A phenylalanine, set on a helix beside a pair of leucines, is the landmark of this site on human putative ankyrin repeat domain-containing protein 20A5. The binder is a nanobody. All structures and outcomes here are computed predictions, and real binding may differ.

Target sequence: MKLFGFRSRRGQTVLGSIDHLYTGSGYRIRYSELQKIHKAAVKGDAAEMERCLARRSGDLDALDKQHRTALHLACASGHVKVVTLLVNRKCQIDIYDKENRTPLIQAVHCQEEACAVILLEHGANPNLKDIYGNTALHYAVYSESTSLAEKLLFHGENIEALDKV

Starting nanobody: ELQLVESGGGLVQAGGSLTVSCAASGFTIEFVVMGWSRQAPGKERELVAAITEDDAIVYADTVKGRFTISRDNAKNTLYLQMNSLKPEDTAMYYCAKYVARPGGYYAYWGQGTQVTVSG

The two are predicted to dock like this:
């Protein structure tokens, strides 16, 4: 079935024209895959996120078509305030998307260091692997980001191992 | 019982080379993330290099192109080959085993080996 008509991008149906958002790292997000809470996460709109959650739509851990939560999308987009809001509401931290990427893997893959640190502070598991067999650390290494690798390796470090006598 | 024993440190002239090693016991280095960190007097410990269980490697920008991390799984030993050494490379060098847990990596450190670069 063909649909005819062209409207503005502002929430109206746009036939075959604009359906993509890109993060600062170039991560592509298809607009048509997003529910309201996911759109708020991608935009970093903390006020709209609060409104979505206040309506009790059960959307805190709702999945889009790629099995991404609002947390995945906020982490991929680098929206620290939205990530903080979601984790404080006790969202699921380690949910897999369709590529078995957790929010932590997504944050590191998109080079969003602050989001990765917040996730680690809230117990994200850095040992989980995506469909390529890669952990978050692998993506820090592949991007040649010493800063990300250092944050992953030194976060949660216990230096007492040598001093316990 | 887990042990990490660093060796091979010493005094070296600027521009020189040195290899430090870390003999591991109580676990197999092949299956874990390993790394080298260093601490100069009055400074915080910093990551020098890390190697994953599948040999992906990251280096600190300050050592990239001069230092090489490697491991010999048969000897259960981690190495750091340091070339073109500078006085600012002077530090205590620590071998680490990293174990992933919810919330981050837990590091097990050795006692360190001193590298001093003169000149």

Substitutions are always in the nanobody, and residues numbered 120 or higher always belong to the target. At the start, the CDR2 loop meets L137, H138 and V141, CDR3 reaches from A124 to F154, and the framework touches E144, E150 and E157.

The first mutant changes T to N at position 52, G to W at position 104 and Y to H at position 106. T52 rests on L137, while the other two only graze the target. It underperforms badly in silico, with no reliable placement. Extra polarity beside L137 or the bulk of tryptophan could be responsible.

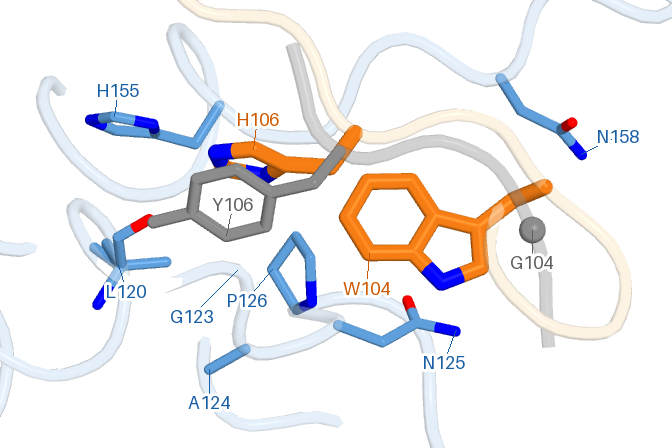
W104 and H106 near target P126 and H155, with the old binder overlaid on the new pose (old side chains gray, new orange, target blue). Here and below, any dashes link polar atoms that lie close in one sampled model; the text counts only contacts that most of the models share.

Again from the start come D to L at position 54, Y to T at position 59 and G to D at position 103. D54 hydrogen-bonds to H138, and the backbones of Y59 and G103 bond to T146 and A124. The modelled interface deteriorates sharply, leaving the pose uncertain. Leucine cannot replace the aspartate's hydrogen bond, which may contribute.

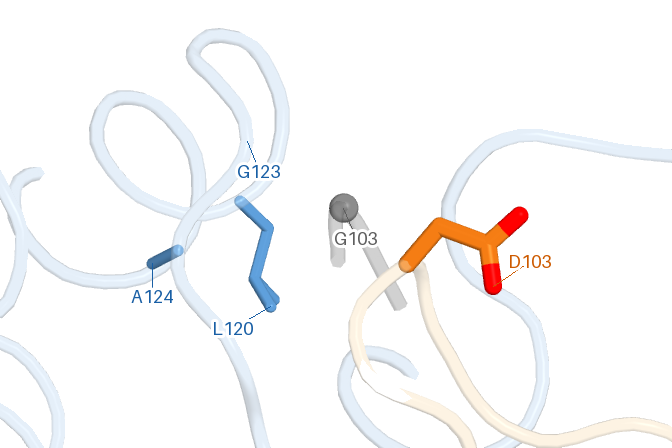
G to D at position 103, beside target L120, G123 and A124.

Next are D to E at position 54, R to E at position 101 and A to P at position 107. D54 bonds to H138, while R101 skims P126 and A107 skims E157. This mutant comes out far behind in the prediction. P107 settles against E157, but E54 misses the H138 bond, perhaps through its extra length, and binder K64 loses its salt bridge to E144.

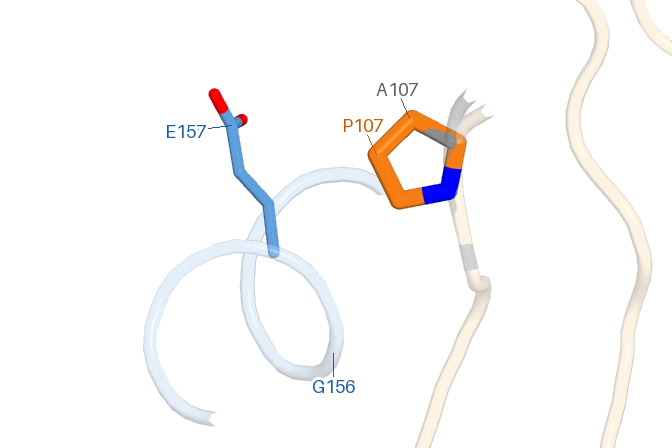
A to P at position 107, beside target G156 and E157.

Within CDR3, a mutant combines Y to W at position 98, P to G at position 102 and G to R at position 104. Y98 lies against L153 and F154, and the other two brush the loop around P126. It is predicted to bind more tightly and becomes the best design so far.

W98 covers the same hydrophobic pair with a larger ring, and G102 makes no lasting contact. R104 hydrogen-bonds to N127 and G156 and forms a salt bridge with E160. The pose shifts, so binder E53 now bonds to H138 and D54 to Y142. The added polar contacts plausibly help, though no substitution can be credited alone.

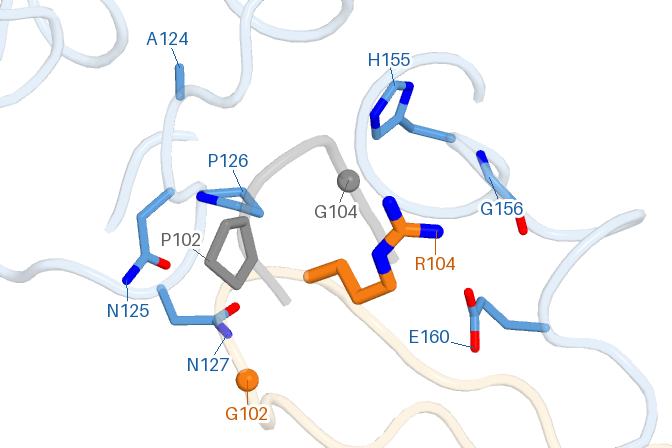
R104 and G102 with target N127, G156 and E160.

On this new base come E to Q at position 53, R to Q at position 104 and Y to W at position 105. E53 and R104 make the bonds just described, and Y105 nestles among P126, L137 and L153. The modelled interaction gets much weaker, and no dependable pose emerges. Tryptophan may be too large for the tyrosine's niche.

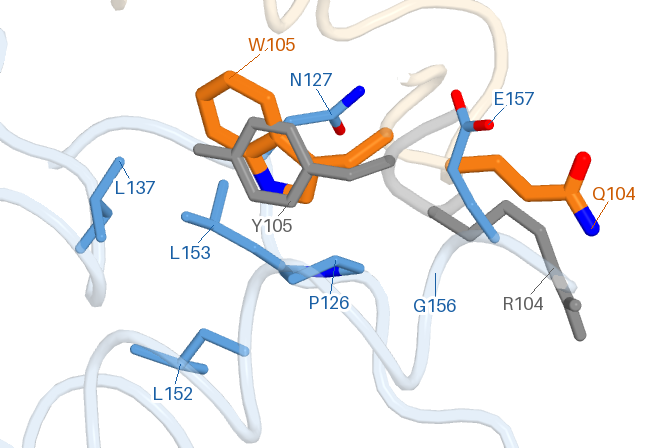
W105 and Q104 with target P126, L137 and L153.

Another mutant carries E to N at position 53, W to I at position 98 and G to D at position 103. E53 bonds to H138, W98 covers L153 and F154, and G103 lies lightly along N125. It falls far behind in the prediction and cannot be placed with confidence. The shorter side chains at 53 and 98 may fail to reach their partners.

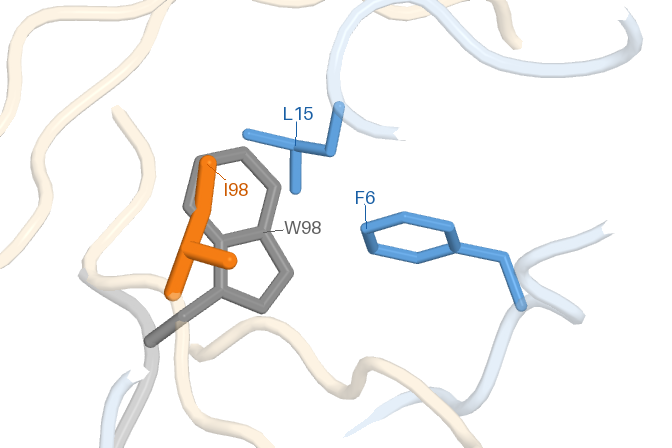
W to I at position 98 near target F6 and L15, with the old binder overlaid on the new pose.

Glutamine enters together as A to Q at position 100, R to Q at position 104 and Y to Q at position 108. A100 touches N127, R104 links N127, G156 and E160, and Y108 grazes V165. Predicted binding is much weaker. Q100 gains a hydrogen bond to N127, but Q104 keeps only its backbone bond there, possibly leaving CDR3 less well anchored.

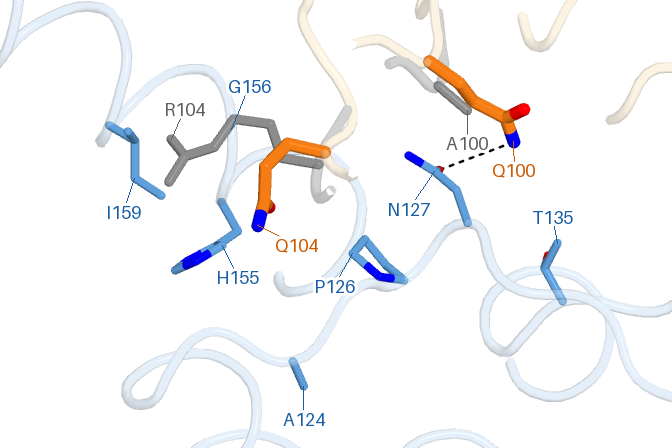
Q104 and Q100 with target N127, H155 and G156.

The next set is A to L at position 56, W to Y at position 98 and R to Y at position 104. The old residues lean on Y142, the L153 and F154 pair, and G156, respectively. The mutant underperforms in silico. L56 keeps Y142 and Y104 meets H155, but Y98 misses F154. Losing the E160 salt bridge and the bonds to H138 and Y142 probably adds to the cost.

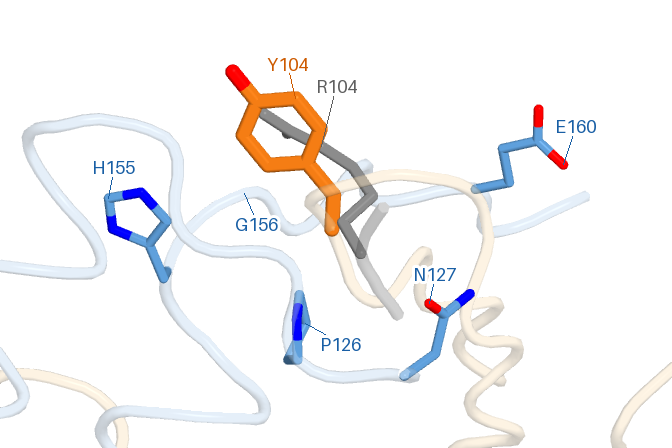
R to Y at position 104, beside target H155, G156 and E160.

Then come T to W at position 52, A to W at position 56 and Y to L at position 108. T52 sits against V141 and A56 against Y142, while Y108 hardly reaches V165. The modelled interface deteriorates severely, with no trustworthy pose. Two tryptophans may overcrowd CDR2.

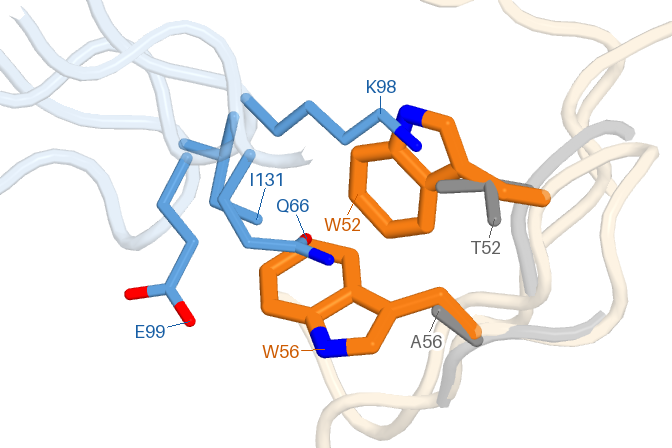
W56 and W52 near target Q66, K98, E99 and I131, with the old binder overlaid on the new pose.

A further mutant has Y to R at position 59, Y to H at position 105 and A to E at position 107. Y59 and A107 brush T146 and E157, whereas Y105 contacts P126, L137 and L153. In silico it underperforms by a wide margin, and its placement is unresolved. Histidine may fill the hydrophobic niche poorly, and glutamate could repel E157.

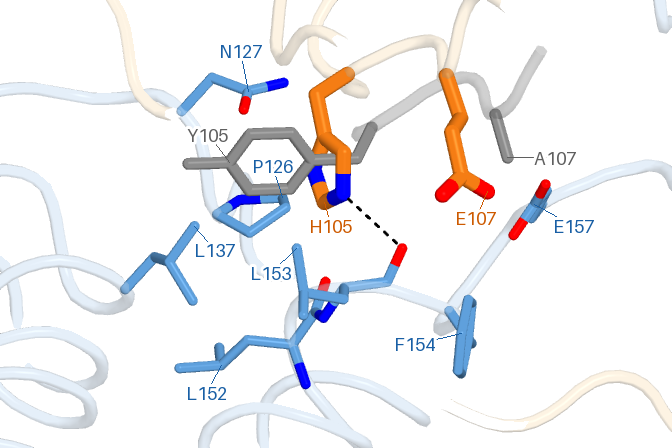
H105 and E107 with target P126, L137, L153 and E157.

T to A at position 52, A to K at position 56 and R to Y at position 104 alter residues that touch V141, Y142 and G156, respectively. The prediction puts this mutant far behind. Without a credible pose, contacts cannot explain why.

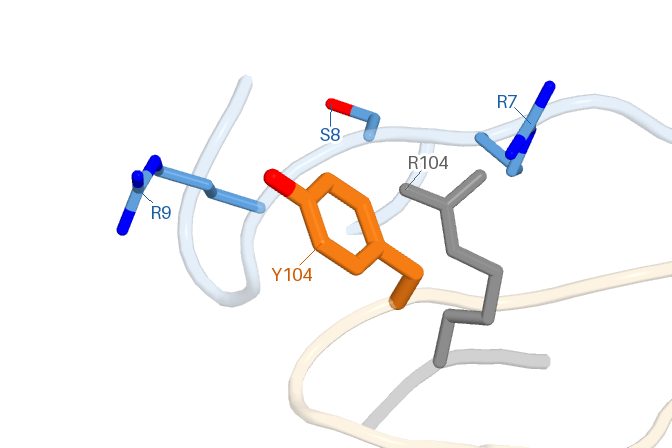
R to Y at position 104 near target R7, S8 and R9, with the old binder overlaid on the new pose.

Charges change with D to N at position 54, R to N at position 104 and Y to K at position 106. D54 bonds to Y142, and R104 pairs with E160, which Y106 only skims. Predicted binding is about the same, so the substitutions are not kept. N54 preserves the Y142 bond, and N104 still contacts N127 and G156, suggesting that the E160 salt bridge is dispensable.

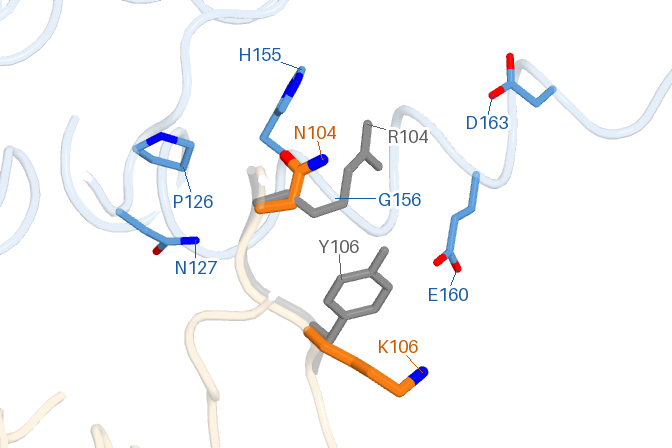
N104 and K106 with target N127, G156 and E160.

The next mutant takes A to G at position 56, R to E at position 101 and G to N at position 103. A56 rests on Y142, and the others lightly touch the loop around N127. It comes out slightly ahead in the prediction and becomes the best design so far. N103 now lies against N125, perhaps offsetting looser CDR2 packing on V141 and Y142, while E101 stays peripheral.

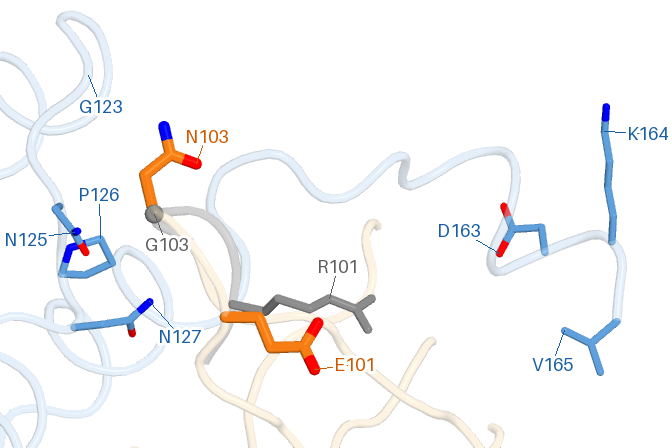
N103 and E101 with target G123, N125 and N127.

To that design are added I to V at position 29, A to P at position 100 and A to P at position 107. I29 has no stable contact, A100 meets N127, and A107 grazes E157. The mutant is roughly level in silico and is set aside. The new residues engage the target much as the old ones do, which may explain the tie.

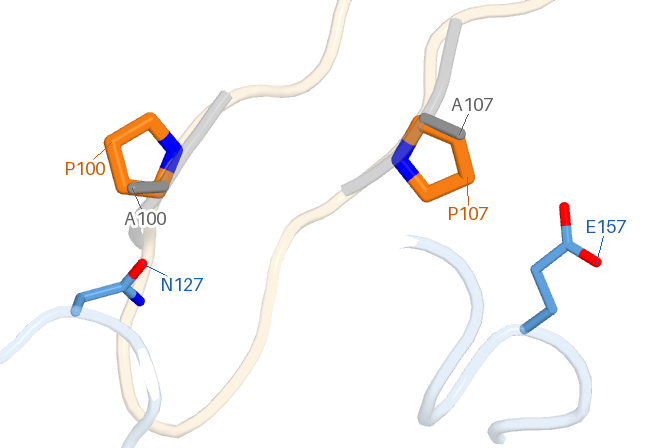
P100 and P107 with target N127 and E157.

Another combination is I to T at position 57, Y to V at position 106 and A to P at position 107. I57 skims V141, A107 skims E157, and Y106 lacks a steady partner. The modelled interaction is essentially unchanged, and nothing is carried forward. P107 presses on E157 and binder R104 pairs with E160 again, apparently to little effect.

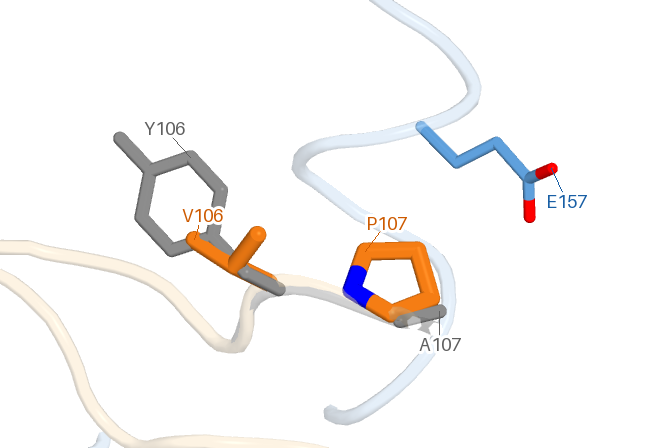
P107 and V106 with target E157.

Next come D to L at position 54, I to Y at position 57 and R to G at position 104. D54 bonds to Y142, I57 brushes V141, and R104 here engages G156 and E157. This mutant is predicted to bind far more weakly. L54 touches H138 but loses the Y142 bond, G104 offers only a backbone bond to N127, and binder A60 releases T146. Lost anchors in both loops are a likely cause.

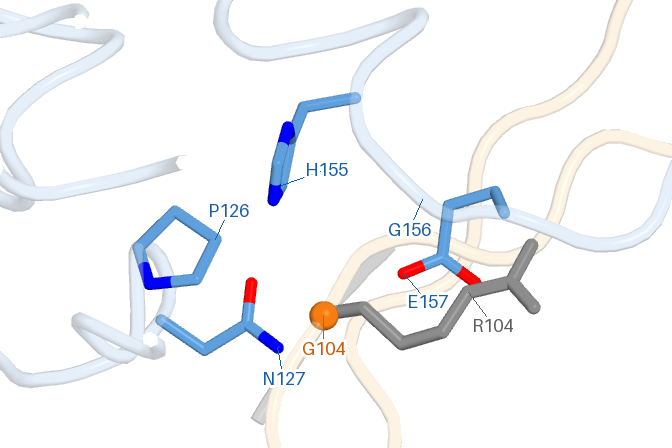
R to G at position 104, beside target N127, G156 and E157.

The following mutant has V to L at position 58, E to T at position 101 and A to N at position 107. V58 fits among V141, E144, S145 and T146, while the others make only glancing contact. The modelled interface deteriorates greatly. T101 and N107 add hydrogen bonds to N127 and L153, but L58 loses V141 and S145, and binder L47 and A60 lose T146. The larger leucine may push the neighboring framework away.

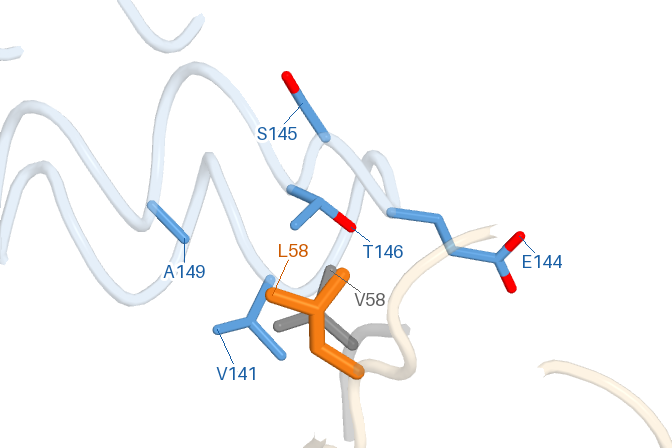
V to L at position 58, among target V141, E144, S145 and T146.

D to E at position 54 is then joined by A to P at position 100 and A to P at position 107. D54 bonds to Y142, A100 touches N127, and A107 brushes E157. The modelled interaction gets weaker. E54 loses the Y142 bond, and neighboring E53 loses its bond to H138. Since both prolines are tolerated in an earlier mutant, the longer glutamate is the likely culprit.

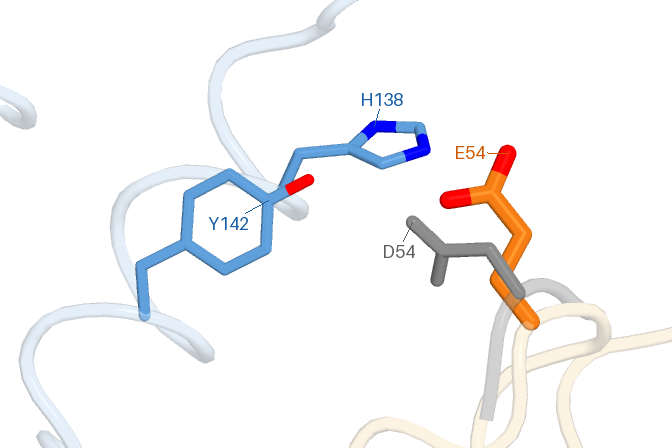
D to E at position 54, beside target H138 and Y142.

Another mutant brings T to L at position 52, I to T at position 57 and A to P at position 100. T52 by now only grazes L137 and V141, I57 skims V141, and A100 meets N127. It outperforms the best design so far in silico and replaces it. L52 fits against L137, H138 and V141, and binder N103 gains a bond to N125. T57 and P100 each appear in neutral mutants, so leucine's hydrophobic packing is the likeliest explanation, although it is never tested alone.

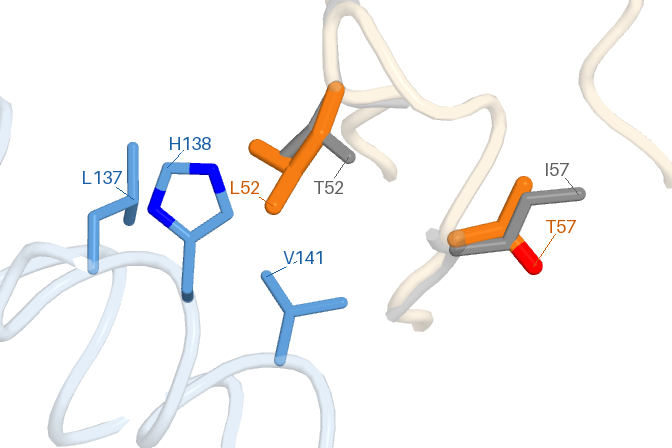
L52 and T57 with target L137, H138 and V141.

This is the best design overall, carrying L52, G56, T57, W98, P100, E101, G102, N103 and R104. It comes out far ahead of the start in the prediction, with a confidently modelled interface.

Final nanobody: ELQLVESGGGLVQAGGSLTVSCAASGFTIEFVVMGWSRQAPGKERELVAAILEDDGTVYADTVKGRFTISRDNAKNTLYLQMNSLKPEDTAMYYCAKWVPEGNRYYAYWGQGTQVTVSG

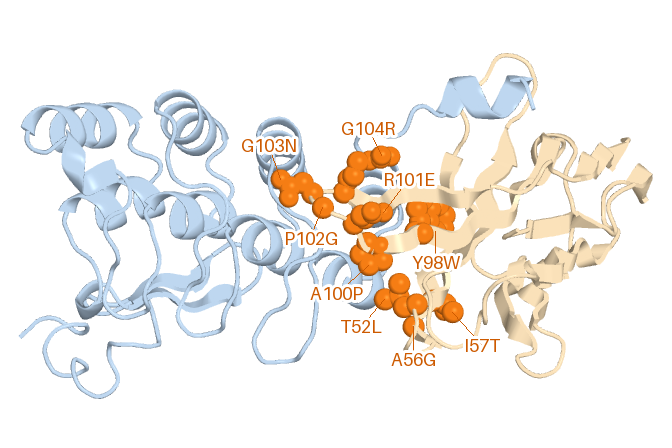
The final complex, with the target pale blue, the binder pale orange and side chains that differ from the start as orange spheres.

The predictions favor a binder with well-sized hydrophobic side chains: leucine at 52 against L137 and V141, valine at 58 beside V141 and T146, tryptophan at 98 over L153 and F154, and tyrosine at 105 among P126, L137 and L153. Framework residues L47, A60 and W109 support them along the target from T146 to E157.

Around this core, they favor hydrogen bonds with the proper reach: glutamate at 53 for H138, aspartate or asparagine at 54 for Y142, asparagine at 103 for N125, and arginine or asparagine at 104 between N127 and G156. Binder positions 57 and 106 tolerate some change.

Because the substitutions come in groups, the warnings are tentative. The predictions disfavor glutamate or leucine at 54, large residues at 56, leucine at 58, aspartate at 103, glutamine or aromatics at 104, and histidine or tryptophan in place of the binder's Y105.